Designing a minibinder against Dickeya 3-oxoacyl-[acyl-carrier protein] reductase

Target sequence: MANVSKITTTLHGLVNVIGGGRPCNIRDLDLDDWDFSLALNLTAPFHCLQLALPLLERAKGSVINFSSVAAYTGGAFGPHYASVKSGILGLTRSAARELGPYGIRVNAISPGPVDTEMTHSLPAEVLKKIIDETPLRRMVTTSEIASAVNYFLDEATSTTGQSLVIDGGRFFN

Starting binder, 70 residues: MIEFNGVKIDDGIVDALVGKDPKLTSKKAEYVLINTYSKKDPDKIYLLLFKKDPETGKLVLVEIIVPPVR

The two are predicted to dock like this:
Amino acid sequence: MANVSKITTTLHGLVNVIGGGRPCNIRDLDLDDWDFSLALNLTAPFHCLQLALPLLERAKGSVINFSSVAAYTGGAFGPHYASVKSGILGLTRSAARELGPYGIRVNAISPGPVDTEMTHSLPAEVLKKIIDETPLRRMVTTSEIASAVNYFLDEATSTTGQSLVIDGGRFFN
Amino acid sequence: MIEFNGVKIDDGIVDALVGKDPKLTSKKAEYVLINTYSKKDPDKIYLLLFKKDPETGKLVLVEIIVPPVR
């Protein structure tokens, strides 16, 4: 953060887009992969927010944390992923409560399957199953995700502590 | 794909926001920090600092920061 402060005294937006790790079942998951997921997907977003806080205060900035529908449903990637993505929702609520008096809004986006180059490499039968199980009968686009980030940056002036599920209706919270 | 000083960030959401056809077009934000990682170097966190170009309204990458490892 010292390097950011050399460039700007204000920060209008912080977007935490971290979601690494490999799928693994409870039975096979070693603690190193568990700890890695906590450090990468939960600690890093928190630490970045903590360090950015003076700059966010000056701008009355907006924080957007990427969670997942797995935070609500358990998902298919294993307990480490679902746990840290649920933890992101807790971080979002706690930060929103504490930082609201400073004019800082903190929200989450919880995507389902998103149409990316990675998901295009899935077998056709897997893609068909995803689409058939989605009420809107299509995958979420990256443009739709970006629109939500723009909304939280610019227009969501009375929204803080919330999670917006964007999954084509696969999950209702 | 975003590349700056040899650092490559290959994340589909990050690419959509600030890649070659950037969709992050906030009217109000002057500086935005994106906290992400690279699949090619998953032990590192990358902080991508963007500044809005006042003529186009597009966010332009002005710095990549690799914070100290915890």

The binder's third strand pairs with the target's strand at Gly13 to Val15. Its first helix and the following loop lie against the target's helix from Thr142 to Asp154, while its later strands approach the target's N-terminus. Every structure and binding outcome here is computed, not measured.

Each candidate mutates the binder and is compared with the parent sequence, the best design so far. The parent changes only when mutations are carried forward.

Candidate 1. Binder helix residues Ile13 and Leu17 touch the target's Val17, Phe66 and Ile145, and its Ala146 and Val149, respectively. Strand residue Leu33 meets the target's Met1, Leu11 and Leu14. What is I13M/L17E/L33V likely to do to binding?

Prediction: Likely diminish it greatly. Val33 keeps the strand pairing, but Met13 finds no steady partner and Glu17 moves to the target's Thr116 and Thr142. A charge probably suits the vacated nonpolar patch poorly, though the mutations' effects cannot be separated.

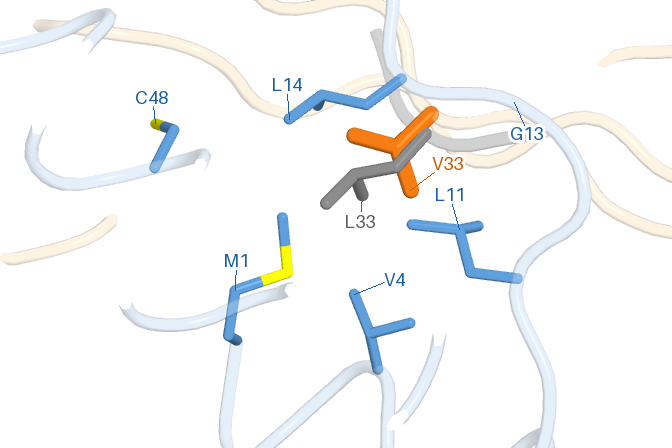
L33V near the target's Met1, Val4, Leu11 and Leu14, with the old side chain gray, the new one orange and target residues blue. The close-ups each come from a single predicted structure, whose polar contacts are dashed; the text follows the consensus of the predictions, so the two can differ.

Candidate 2. Binder Leu17 rests against the target's Ala146 and Val149, and loop residue Lys39 against its Met118. Does L17Y/K39Q weaken or strengthen binding?

Prediction: It weakens it. Tyr17 keeps only the target's Ala146, and Gln39 just grazes Met118. Either loss of packing could be responsible.

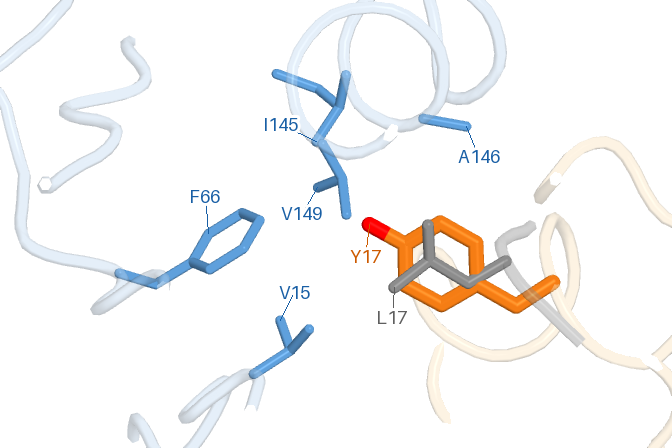
L17Y beside the target's Phe66, Ile145, Ala146 and Val149.

Candidate 3. Besides its side-chain contacts, binder Leu33 forms backbone hydrogen bonds with the target's Gly13 and Val15. What is the binding outcome of L33A?

Prediction: No meaningful shift, so the parent stays. Ala33 retains those bonds and the target's Leu11, while binder Leu47 picks up Met1. The backbone seems to matter more here than side-chain size.

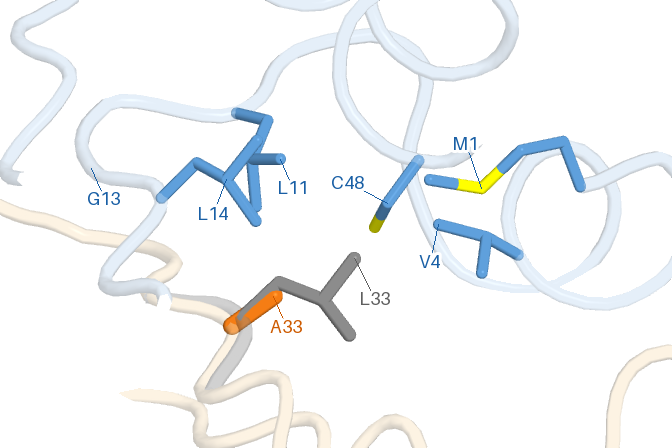
L33A near the target's Met1, Leu11, Gly13 and Leu14.

Candidate 4. Binder Leu17 and loop residue Leu24 share the target's Val149, while strand residue Ile34 brushes its Val15 and Val17. Is L17S/L24S/I34K an upgrade?

Prediction: No, a severe downgrade. The binder cannot be placed on the target with confidence. Making three hydrophobic residues polar plausibly removes too much of the surface that holds it there.

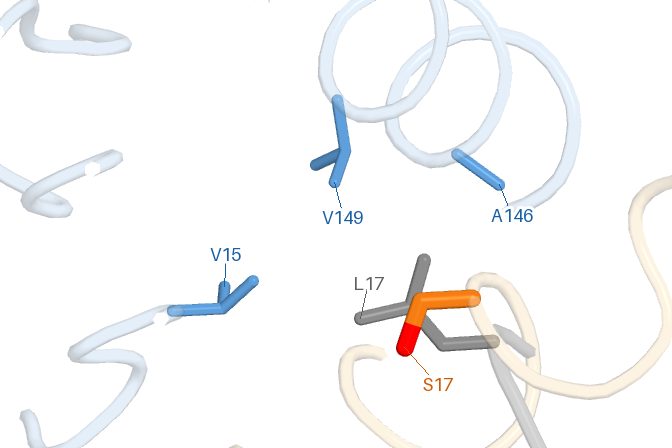
L17S with the target's Val15, Ala146 and Val149.

Candidate 5. Binder loop residue Lys28 lies against the target's Asp154 and hydrogen-bonds to it. Nearby Glu30 meets the target's His12, and strand residue Glu63 its Ile7. What is K28I/E30K/E63Q likely to do to binding?

Prediction: Likely diminish it sharply. Lys30 and Gln63 keep their partners, but Ile28 touches the target's Asp154 without hydrogen bonding. Losing those bonds and a positive charge beside an acid may explain part of the drop.

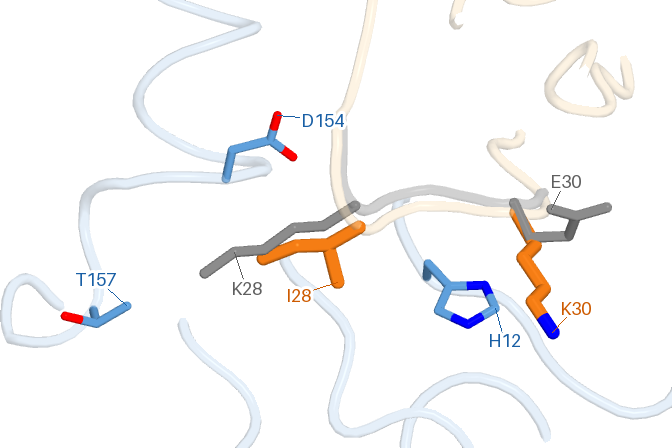
K28I and E30K beside the target's His12, Asp154 and Thr157.

Candidate 6. Binder Leu17 covers the target's Ala146 and Val149, and Ile34 lightly contacts its strand. Does L17F/I34R weaken or strengthen binding?

Prediction: It weakens it greatly. Arg34 leans on the target's Val17, while Phe17 is displaced and only skims Tyr81, Val114, Thr116 and Ile145. The ring might be too bulky, or the arginine might disturb the fit.

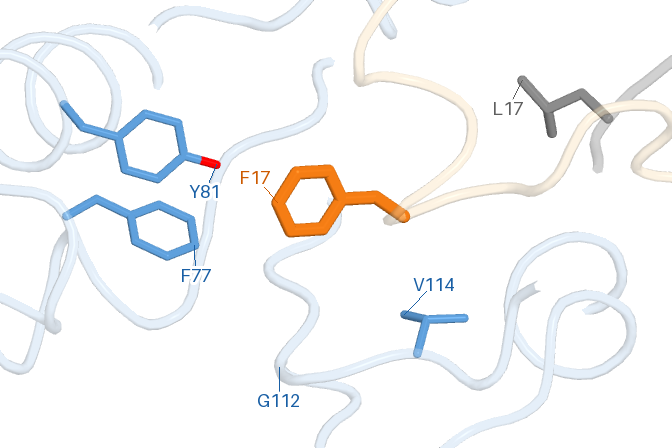
L17F, with the old binder laid onto the new pose, near the target's Phe77, Tyr81 and Val114.

Candidate 7. The backbone of binder loop residue Lys27 hydrogen-bonds to the target's Asp154. What is the binding outcome of K27Y?

Prediction: A reduction. Tyr27 trades that bond for contact with the target's Asn150 and Leu153, and binder Lys23 and Thr25 lose their backbone bonds to Asn150. The ring appears to rearrange the loop, and new polar contacts elsewhere do not compensate.

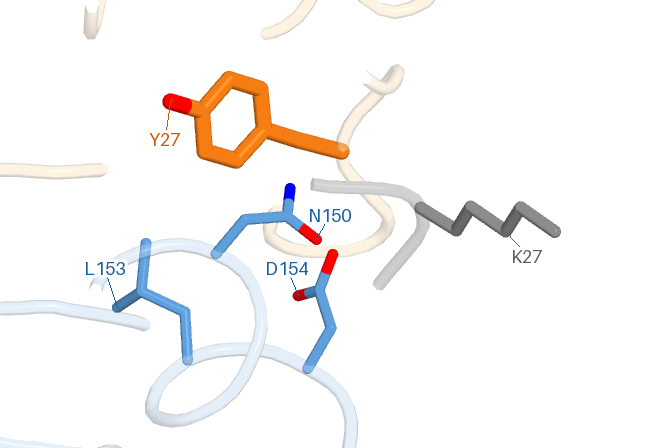
K27Y beside the target's Asn150, Leu153 and Asp154.

Candidate 8. Binder loop residue Tyr37 lies over the target's Gly19, Gly20 and Leu40, while strand residue Gly57 has no steady partner. Is Y37W/G57N an upgrade?

Prediction: Yes, an upgrade, and both mutations are carried forward. Trp37 adds the target's Ile18, and Asn57 stays off the interface. Glycines leave backbone exposed for a broad ring to cover, making tryptophan the likelier contributor, although it is not tested alone.

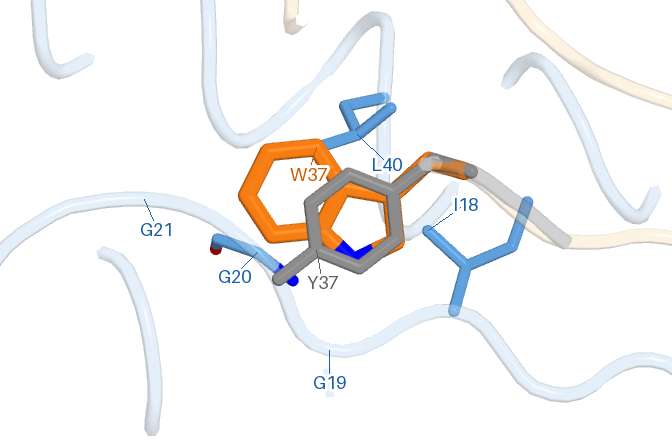
Y37W against the target's Ile18, Gly19, Gly20 and Leu40.

Candidate 9. Pro67, in the binder's last strand, makes no lasting target contact. What is P67K likely to do to binding?

Prediction: Likely enhance it, so P67K joins the parent sequence. Lys67 hydrogen-bonds to the target's His47. Binder Val69 now reaches the target's Phe36 and Leu40, and binder Arg70 forms a salt bridge with its Asp32. Removing the rigid proline may let the tail settle onto this helix.

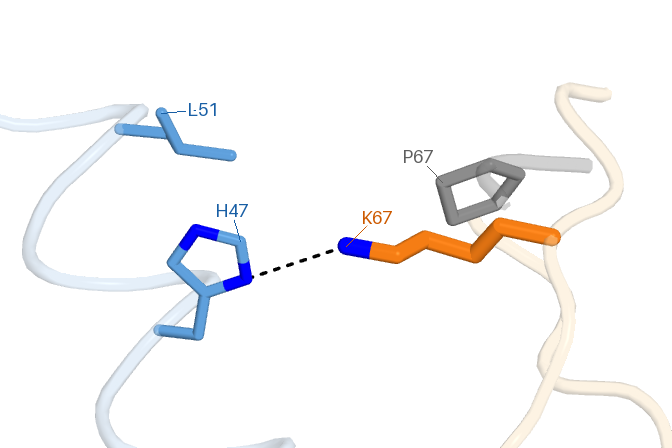
P67K near the target's His47 and Leu51.

Candidate 10. On the binder's strands, Thr36 hydrogen-bonds to the backbone of the target's Val17, and Leu49 touches its Val4 and Ile7. Does T36Y/L49F weaken or strengthen binding?

Prediction: It weakens it. Phe49 keeps the same partners, but Tyr36 loses the bond and only brushes the target's Val17 and Ile18. Threonine's short reach probably suits the strand edge better.

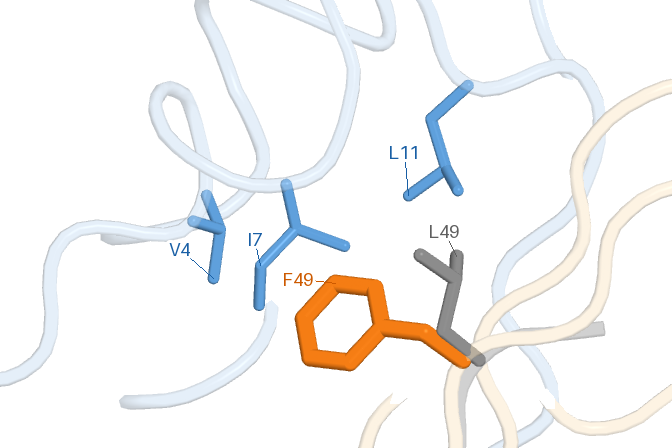
L49F beside the target's Val4, Ile7 and Leu11.

Candidate 11. Binder helix residue Val14 touches the target's Val17, and Leu24 its Val149 and Asn150. What is the binding outcome of V14M/L24R?

Prediction: A large reduction. Met14 has no stable contact, and Arg24 leaves the target's Val149 for Ser143 and a hydrogen bond with Ser147. That polar contact seems a poor exchange for the nonpolar packing lost at both positions.

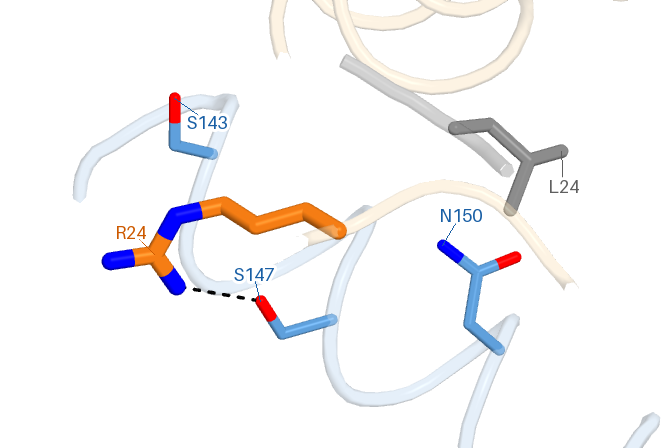
L24R, with the old binder laid onto the new pose, near the target's Ser143, Ser147 and Asn150.

Candidate 12. Binder loop residue Asp11 grazes the target's Val17, Leu17 touches its Ala146, and Lys28 engages its Asp154. Is D11Y/L17Q/K28N an upgrade?

Prediction: No, a downgrade. The binder shifts, leaving Tyr11 without a partner and Gln17 against the target's Val17 and Phe66. Asn28 keeps only a backbone bond to Asp154. A polar amide among hydrophobic residues and a looser loop could both contribute.

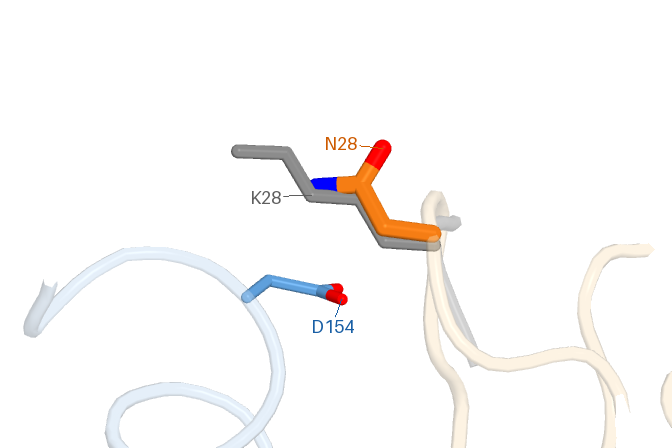
K28N beside the target's Asp154.

Candidate 13. Binder Asp11 sits at the fringe near the target's Val17, and helix residue Ala16 meets its Thr142. What is D11I/A16Y likely to do to binding?

Prediction: Likely diminish it. Ile11 contacts nothing steadily, while Tyr16 adds the target's Thr116. The ring may nudge the binder, since its Ile13 loses the target's Val114 and its Lys67 loses His47, but the contacts give no clear explanation.

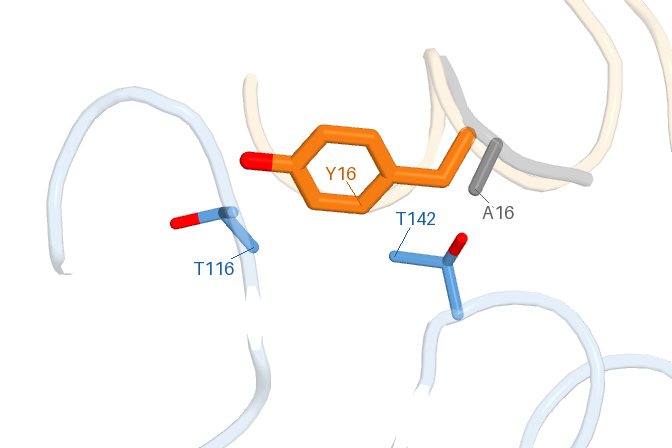
A16Y next to the target's Thr116 and Thr142.

Candidate 14. Binder Leu17 touches the target's Ala146, Leu49 meets its Val4 and Ile7, and strand residue Phe50 has no steady partner. Does L17F/L49I/F50L weaken or strengthen binding?

Prediction: It strengthens it, and all three mutations are carried forward. Phe17 nestles among the target's Phe66, Ile145, Ala146 and Val149. Ile49 keeps its partners, and Leu50 stays off the interface. Fuller filling of this hydrophobic pocket is a plausible cause. L17F also appears in candidate 6, on an earlier parent with I34R, so its value probably depends on the surrounding sequence.

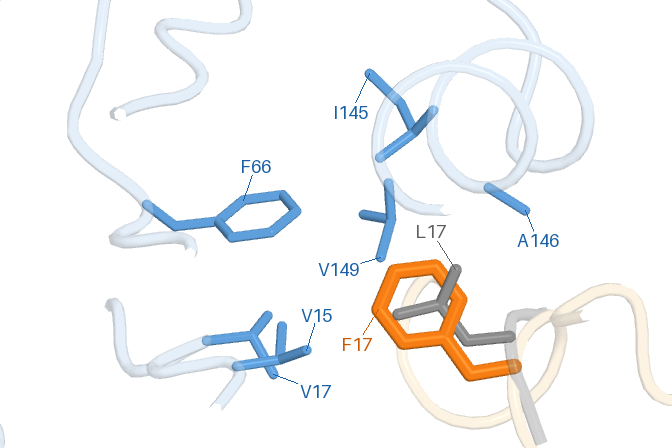
L17F among the target's Phe66, Ile145, Ala146 and Val149.

Candidate 15. Binder Ala16 meets the target's Thr142, Leu24 its Ala146 and Val149, and Leu33 its Met1, Leu11 and Leu14. What is the binding outcome of A16L/L24F/L33S?

Prediction: A steep reduction. Leu16 takes up the target's Ile145 as binder Phe17 loses it, and Phe24 slides toward Leu153. Ser33 keeps the same contacts as the tolerated alanine, so crowding around Phe17 is a reasonable suspect, though serine's polarity may also cost something.

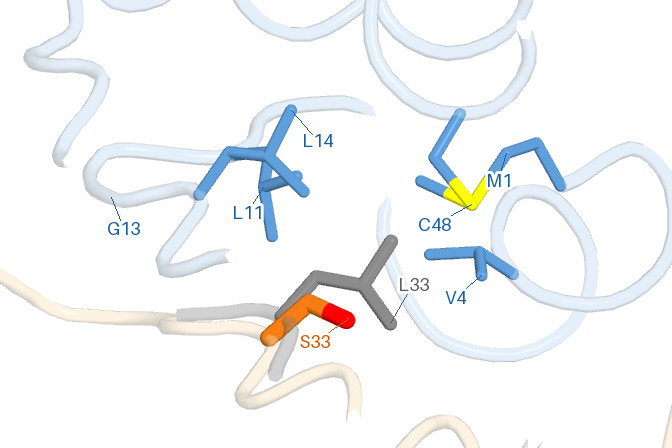
L33S near the target's Met1, Leu11, Gly13 and Leu14.

Candidate 16. Binder Phe17 fills its pocket, Lys28 bonds to the backbone of the target's Asp154, and strand residue Leu47 skims its Cys48. Is F17Y/K28G/L47I an upgrade?

Prediction: No, a major downgrade. Tyr17 retains only the target's Ala146, Gly28 loses the bond, and Ile47 changes little. The pocket probably disfavors a hydroxyl, and glycine may slacken the loop.

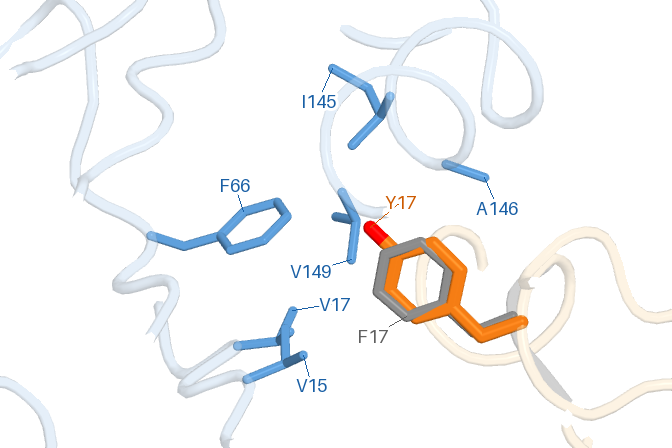
F17Y beside the target's Phe66, Ile145, Ala146 and Val149.

Candidate 17. Binder loop residues Ser26 and Lys28 both hydrogen-bond to the target's Asp154. What is S26E/K28I likely to do to binding?

Prediction: Likely diminish it greatly. Glu26 disengages, Ile28 hardly reaches the target's Asp154, and binder Phe17 partly leaves its pocket. Neither new side chain normally donates a hydrogen bond, and glutamate may repel the aspartate.

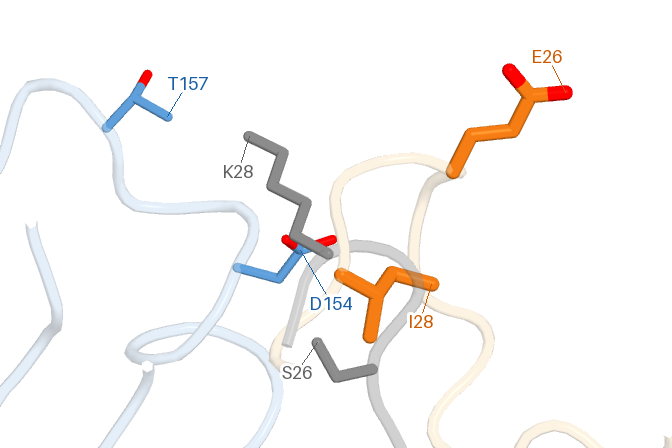
S26E and K28I near the target's Asp154 and Thr157.

Candidate 18. Binder Phe17 occupies the hydrophobic pocket, while terminal Arg70 touches the target's Phe36 and bonds to its Asp32 backbone. Does F17Q/R70W weaken or strengthen binding?

Prediction: It weakens it. Gln17 bonds to the backbone of the target's Thr142 but keeps only Ala146 from the pocket. Trp70 gives up its bond and lies against the target's Asp35, Phe36 and Ala39. The new contacts apparently fail to repay these losses.

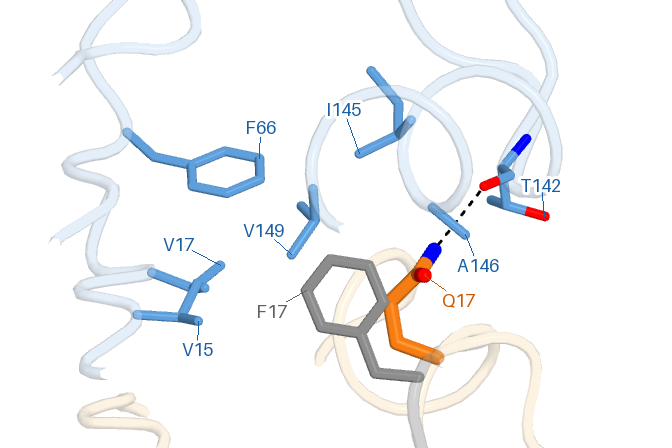
F17Q near the target's Phe66, Thr142, Ala146 and Val149.

The best design is candidate 14, which carries L17F/Y37W/L49I/F50L/G57N/P67K. It has a confidently modelled interface and is predicted to bind far better than the start.

Final sequence: MIEFNGVKIDDGIVDAFVGKDPKLTSKKAEYVLINTWSKKDPDKIYLLILKKDPETNKLVLVEIIVKPVR

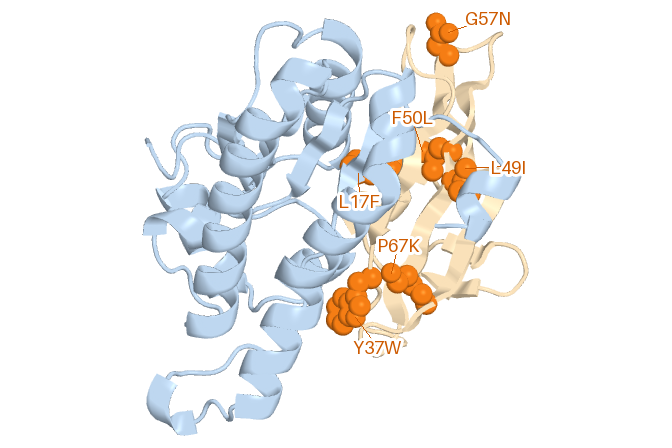
The final complex, with the target pale blue, the binder pale orange and side chains that differ from the start as orange spheres.

The predictions favor a binder whose residues 31 to 35 pair with the target's backbone from His12 to Val17. Along this strand, binder position 33 tolerates alanine, and threonine at 36 supplies a further hydrogen bond. They also favor hydrophobic cover for the target's Phe66, Ile145, Ala146 and Val149, supplied by phenylalanine at binder position 17 and leucine at 24. Every candidate with a polar residue or tyrosine at 17 fares worse, as do those enlarging 16 or 24 or charging 34, although all carry other mutations.

Around the target's Asn150 and Asp154, the models prefer the binder's hydrogen-bonding loop intact, with Ser26, Lys27 and Lys28, and disfavor a ring at 27 or an added acid at 26. Elsewhere they favor tryptophan at binder position 37 over the target's glycine-rich loop, an aliphatic residue at 49, and lysine in place of proline at 67. The His47 bond is absent from the final model, so that last gain may owe more to the binder's tail reaching the target's Phe36 and Leu40.